# A nanobody against a bacterial heme-binding protein

A loop glycine, whose lack of a side chain leaves its backbone open to hydrogen bonding, is the most distinctive residue of this site on a heme-binding protein from a Synergistaceae bacterium. The binder is a nanobody, numbered sequentially rather than by an antibody scheme. All structures and effects on binding are computed, plausible estimates that no experiment has checked.

Target: MALNLKKAESILKKAVLKSEELNLNVAIAIFDSENDLVLFQKMDNTPDLCVKLSQAKALTALKLMNDTDKFSYLVTKNTGILSGIRYEGSISLIGGGKIILENGLAVGALGISGGTEEQDVEVAAFAISDCV

Starting nanobody: EVQLVESGGGLVQPGGSLRLSCVGSGRGFDLSPTGWYRQAPGQEPEFLARIFVGGSTVYADSVKGRFTISRDLAKSTVYLQMDYLKPEDTAVYYCNAPGFLGLPSAWGQGTQVTVSS

A model of the two together, with the target as the first chain:
Amino acid sequence: MALNLKKAESILKKAVLKSEELNLNVAIAIFDSENDLVLFQKMDNTPDLCVKLSQAKALTALKLMNDTDKFSYLVTKNTGILSGIRYEGSISLIGGGKIILENGLAVGALGISGGTEEQDVEVAAFAISDCV
Amino acid sequence: EVQLVESGGGLVQPGGSLRLSCVGSGRGFDLSPTGWYRQAPGQEPEFLARIFVGGSTVYADSVKGRFTISRDLAKSTVYLQMDYLKPEDTAVYYCNAPGFLGLPSAWGQGTQVTVSS
């Protein structure tokens, strides 16, 4: 299965809607399972550092096959995991990266940056709520 | 590397419950977003549920509300609690640990669940 642009646009629209509901300006990055950027959007007034951070969150979620907020706790408890990820650049364990599923399979990942960690996670979770 | 063993299958009457266990061993299992699938004879495998590190879960619509996935990290075990079982739930149930940091995906050998009419 592959993540196509139409599905990515649907996810992005939901991310924008939730961000607006929370009065947030975010960067939204969507990658496919081949680690290729499919869609990116920076809302007006989003801090510039969020551009790269949203992309790093998405790529980190793919590399680790997990949501980024939950993984940071386990890294502090398991140094073997650090050895497994240290050879890659653009690693972010801050919450807001989530795997996009289709029929239980990872087809891509989403990264959100612009609010607090908890807000970024909430936006990401809403954006992919229909993806299983 | 990762090895998975399912248990807990068996024969149960309609309306009954079963809890399946997936015991994992090997580097990285505790971090794998382990999931459950099932396959009835002559049918394609069906995704049921997946649990991610940190405890978030996803379910297929066909089992939402009846099945619950959970994880006990201390025992390296992922469970599937199946309630209100129907004859249509009869299948071989498999757990799956997707690939992680270059580690290949792993599947268990399966456990038979039979819901007798």

Each step mutates the working design, the best nanobody so far, and is compared with it.

## Step 1. L31→I/F52→Y/L101→Y

Binder L31, in CDR1, lies against target F71, L74 and I81, and its backbone hydrogen-bonds to target N66. F52, in CDR2, touches target L101, while the binder's own L101, in CDR3, meets target K63, L64 and I85. Predicted affinity is lower, and the starting design stays. No reliable binding arrangement emerges, so contacts cannot explain the loss.

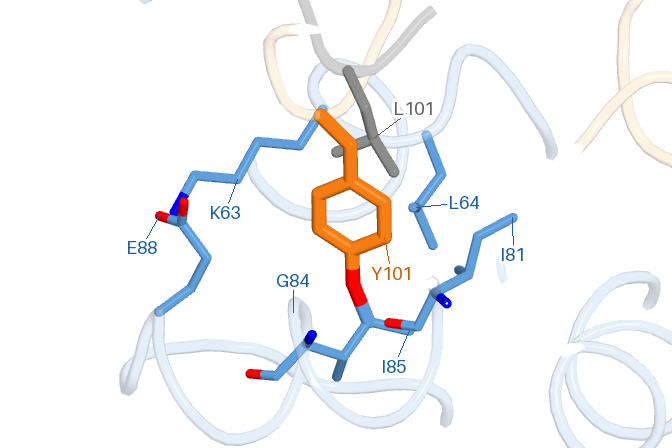
L101→Y near target K63, L64 and I85, with the old side chain gray, the new one orange and target residues blue. In every panel, a dashed line is a polar contact in that particular model; the text counts only contacts that most of the models share.

## Step 2. R50→Y/G99→M

R50, in CDR2, hydrogen-bonds to the backbone of the loop glycine, target G104, and G99, in CDR3, grazes target M65. The variant is predicted to bind much worse and is discarded. Its placement is uncertain, though losing arginine's long reach to the loop is one possible cause.

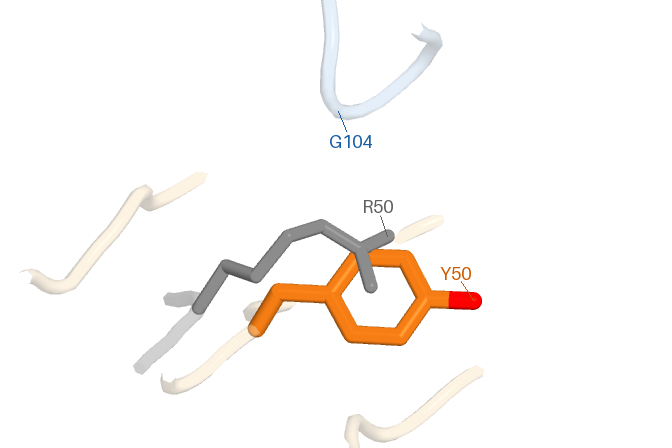
R50→Y beside target G104.

## Step 3. L31→F/G54→Q/F100→W

L31 occupies its hydrophobic patch, G54 in CDR2 skims target K70, and F100 in CDR3 rests on target L64. Predicted affinity is about the same, so the working design stands. F31 keeps the leucine's contacts, Q54 bonds to the backbone of target K70, and W100 spreads onto target M65, F71 and I81. Larger side chains evidently fit, but extra contact brings no net benefit.

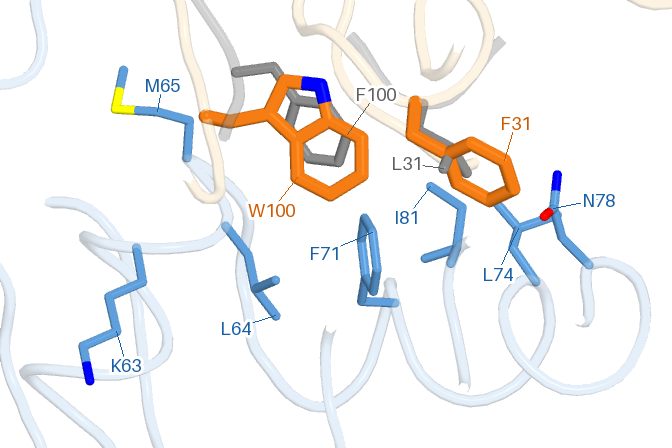
L31→F and F100→W among target L64, M65, F71, L74 and I81.

## Step 4. G54→D/V58→L

G54 hardly reaches target K70, and V58, also in CDR2, contacts target L101. The pair is expected neither to help nor to hurt and is not kept. D54 settles against target K70, but both L58 and F52 draw away from target L101, so gains and losses may cancel.

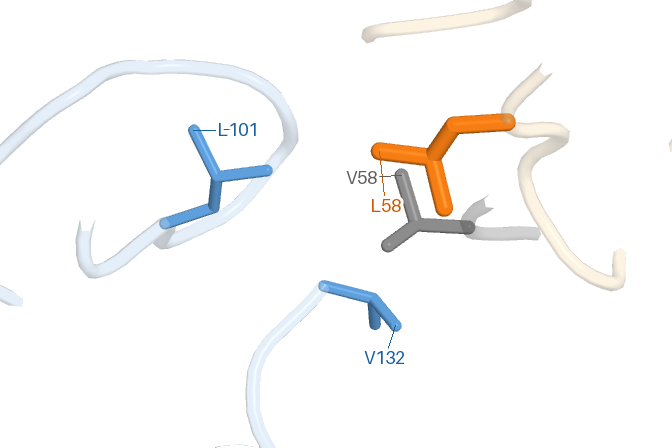
V58→L near target L101 and V132.

## Step 5. G99→L/L101→E

G99 just brushes target M65, and binder L101 covers target K63, L64 and I85. These mutations are predicted to destabilize the complex and are dropped. The model offers no dependable geometry, but a carboxylate could be costly on this largely nonpolar surface, as could bulk in place of glycine.

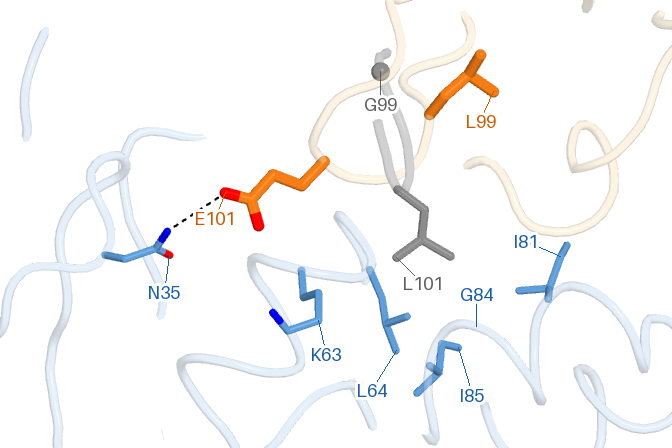
G99→L and L101→E with target K63, L64 and I85.

## Step 6. P33→N/L101→V

P33, in CDR1, leans on target M65, and binder L101 has the same partners as before. The variant is predicted to bind worse and is set aside. Its position is again unresolved; the shorter reach of valine or the loss of proline's rigidity might be responsible.

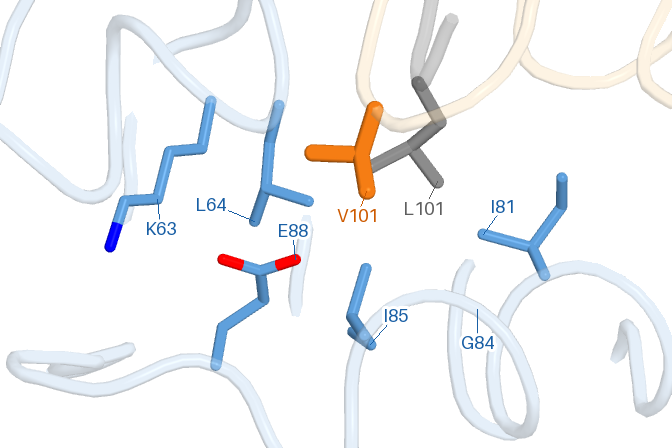
L101→V near target K63, L64 and I85.

## Step 7. D30→E/P98→L/S105→N

D30 in CDR1 and S105 in CDR3 make no lasting target contact, while P98 in CDR3 touches target M65. Predicted affinity is much higher, and this becomes the working design. L98 stays on target M65, while E30 and N105 only graze target N78 and L105, respectively. Elsewhere, framework Y37 gains a hydrogen bond to the target N103 backbone, and framework F47 reaches target V132. The benefit may come from a reseating of the nanobody, with no single mutation identifiable as the cause.

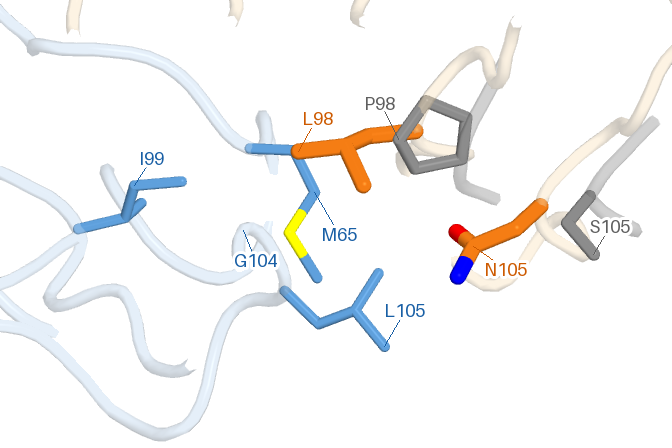
P98→L and S105→N near target M65, G104 and L105.

## Step 8. P33→E/L98→S

P33 now touches target M65 and N66, and L98 also contacts target M65. Predicted affinity is essentially unchanged, and the working design is retained. The nanobody binds in a different orientation, with E33 off the target and S98 hydrogen-bonded to target N66 and touching K70. The tie therefore says little about polar residues in the original arrangement.

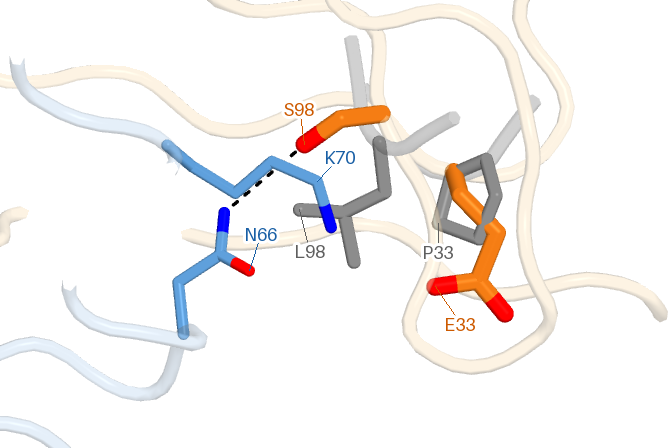
P33→E and L98→S near target N66 and K70, with the old binder laid onto the new pose.

## Step 9. L31→Y/G54→D

L31 still lies on target F71, L74 and I81, whereas G54 has no persistent partner. The pair is predicted to stabilize the complex and is carried forward. Y31 preserves the leucine's contacts and adds a hydrogen bond to target N78, while D54 meets target K70. Tyrosine may suit a hydrophobic patch with a polar rim. G54→D brought no net gain in step 4, but its companion and background differed, so it may still contribute here.

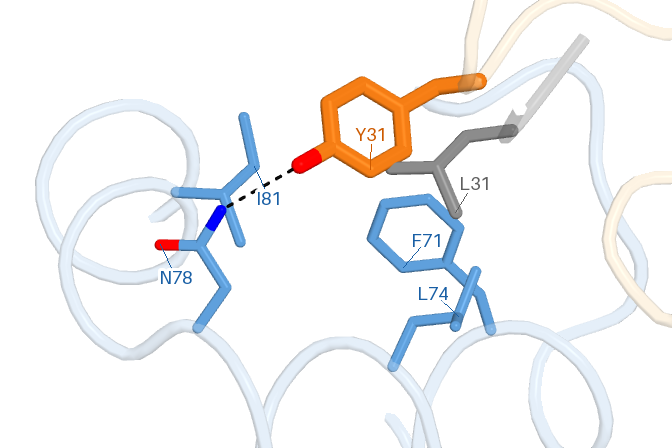
L31→Y among target F71, L74, N78 and I81.

## Step 10. R50→S/D54→E

R50 bonds to the backbone of target G104, and D54 lies against target K70. Together the mutations are expected to hurt, and neither is adopted. E54 forms a salt bridge with target K70, but S50 loses the bond to the loop. The new ion pair apparently cannot compensate for removing the arginine.

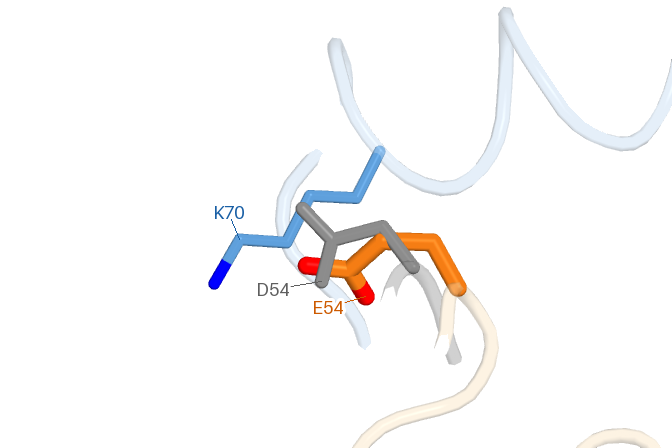
D54→E beside target K70.

## Step 11. D54→W/F100→G/L101→Y

D54 contacts target K70, and F100 now covers target L64, F71 and I81. Binder L101 touches target K63, to which it also makes a backbone-to-backbone hydrogen bond. Predicted affinity is lower, leaving the working design in place. W54 extends over target Y73 and L74, and Y101 keeps the backbone bond, but G100 gives up the phenylalanine's contacts and V53 leaves target N66 and L74. Lost hydrophobic burial is a likely cause.

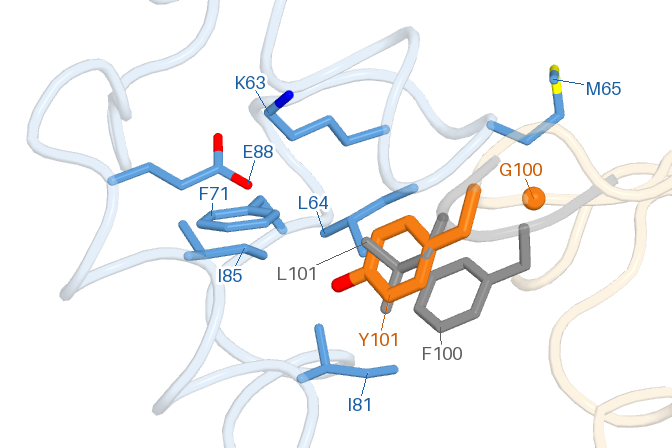
F100→G and L101→Y with target K63, L64, F71 and I81.

## Step 12. F52→M/G99→R

F52 lightly touches target I99 and L101, as binder G99 does target M65. The variant is predicted to bind worse and is not retained. Neither new side chain gains a firm contact, and Y37 no longer nestles against target N103 and G104. The mutations may act indirectly, by loosening the fit at that loop.

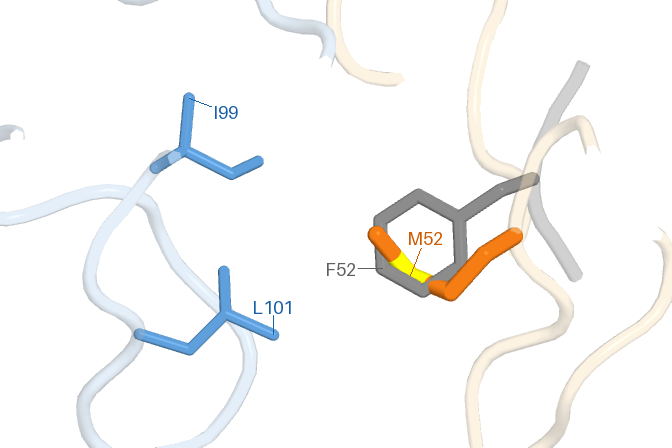
F52→M near target I99 and L101.

## Step 13. R50→M/V53→N/L98→F

R50 holds the target G104 backbone, V53 in CDR2 contacts target N66, K70 and L74, and L98 rests on target M65 and L105. The combination is predicted to destabilize the complex greatly and is rejected. F98 reaches target L101 and A106, but N53 makes only glancing contacts, M50 cannot replace the arginine's hydrogen bond, and Y37 loses its bond to target N103. Two lost links to the same loop plausibly explain much of the decline.

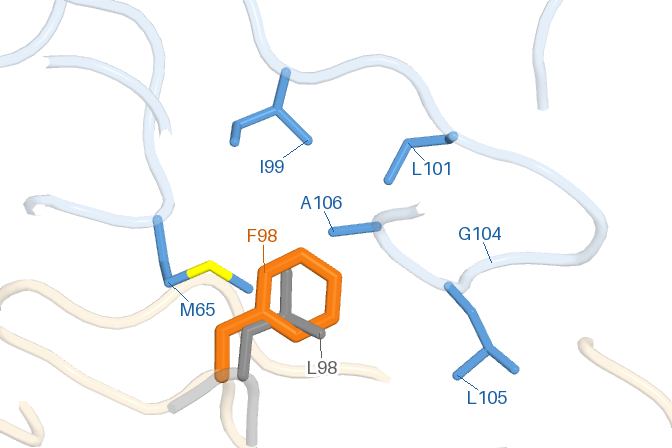
L98→F among target M65, L101, L105 and A106.

## Step 14. Y31→N/L103→Q

Y31 covers target F71, L74 and I81 and bonds to N66 and N78, while binder L103, in CDR3, has no stable target contact. Predicted affinity is higher, making this the working design. N31 keeps the backbone bond to target N66, touches L74 and V75, and bonds to the V75 backbone. E30 also reaches target V75, and V53 reaches target Y73. A small polar residue may let CDR1 sit closer, although Q103, still away from the target, could contribute indirectly.

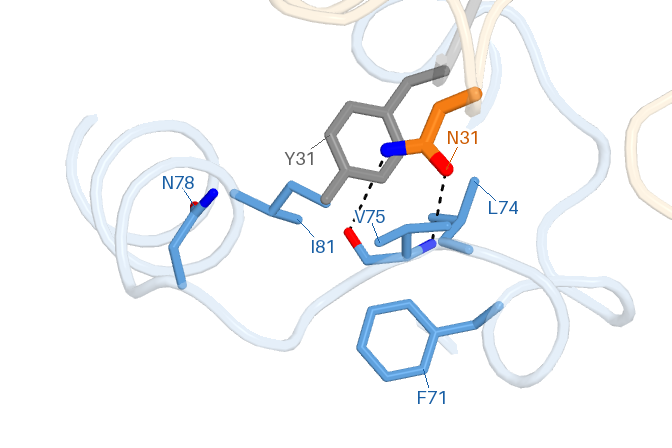
Y31→N near target L74, V75, N78 and I81.

## Step 15. N31→Y/L101→Q/N105→W

N31 engages target N66, L74 and V75, binder L101 bonds to the target K63 backbone and touches I81, and N105 skims target L105. The set is expected to hurt and is not carried forward. Q101 adds a bond to the target R86 backbone, and W105 covers target L105 and A106. However, the contacts of positions 30 and 31 with target V75 disappear, as do those of V53 and D54 with target Y73. These losses fit the idea that asparagine seats the binder better.

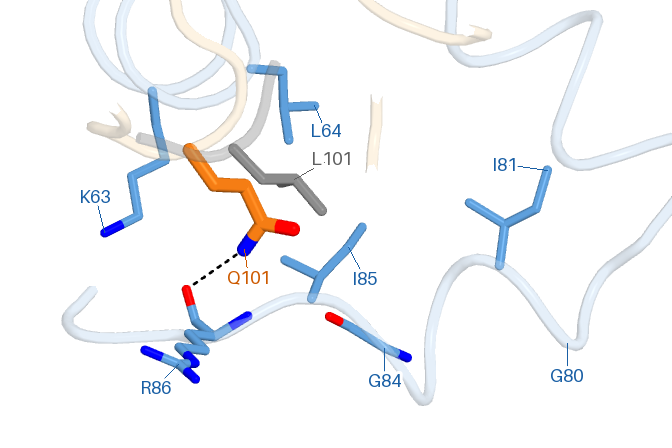
L101→Q near target K63, L64, I85 and R86.

## Step 16. D54→A/Y59→I

D54 now touches target K70 and Y73 and forms a salt bridge with K70, while Y59, in CDR2, grazes target V132. Predicted affinity is far lower, and the working design stays. A54 keeps only a simple contact with target K70, I59 loses touch with the target, and both E30 and N31 leave target V75. Losing the charge pair may shift the neighboring CDR1, though the mutation at 59 could share the blame.

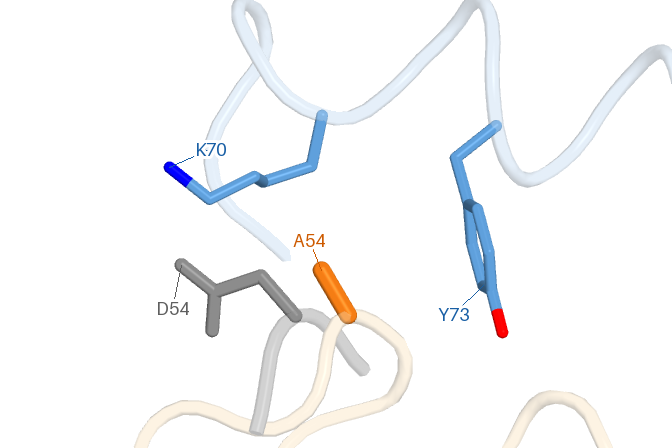
D54→A beside target K70 and Y73.

## The final design and what the target favors

The best design comes from step 14 and carries D30→E/L31→N/G54→D/P98→L/L103→Q/S105→N. Its interface is modelled with confidence, and it is predicted to bind much better than the start.

Final nanobody: EVQLVESGGGLVQPGGSLRLSCVGSGRGFENSPTGWYRQAPGQEPEFLARIFVDGSTVYADSVKGRFTISRDLAKSTVYLQMDYLKPEDTAVYYCNALGFLGQPNAWGQGTQVTVSS

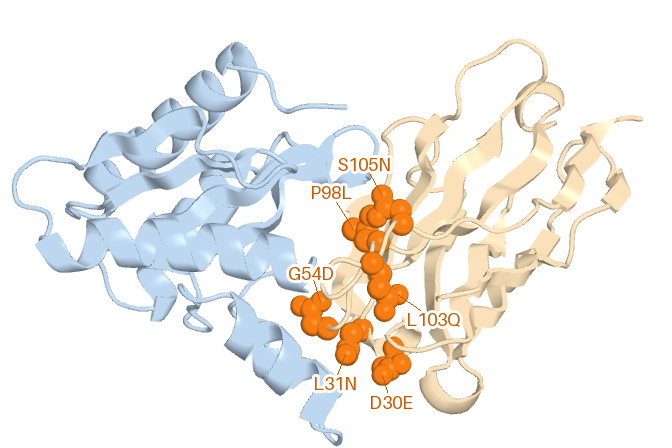
The final complex, with the target pale blue, the binder pale orange and side chains that differ from the start as orange spheres.

The predictions favor a binder that holds the backbone of target N103 and G104 through hydrogen bonds from Y37 and R50, with F47 alongside. Along target K70 to V75, they favor a compact nonpolar V53, an acidic D54 paired with the lysine, and a small polar N31 that bonds to the V75 backbone. CDR3 supplies hydrophobic cover: L98 on target M65 and L105, aromatic F100 on target L64, L74 and I81, and L101 on target I81, with its backbone bonded to target K63.

Every variant that replaces binder R50, G99 or L101 is predicted to bind worse, so these are best left alone, as are the ring at 100 and the charge at 54. Because mutations always come in groups, each preference remains an inference. The predictions give no reason to add bulk or new contacts at the expense of the bonds to the target's glycine loop or the fit at target V75.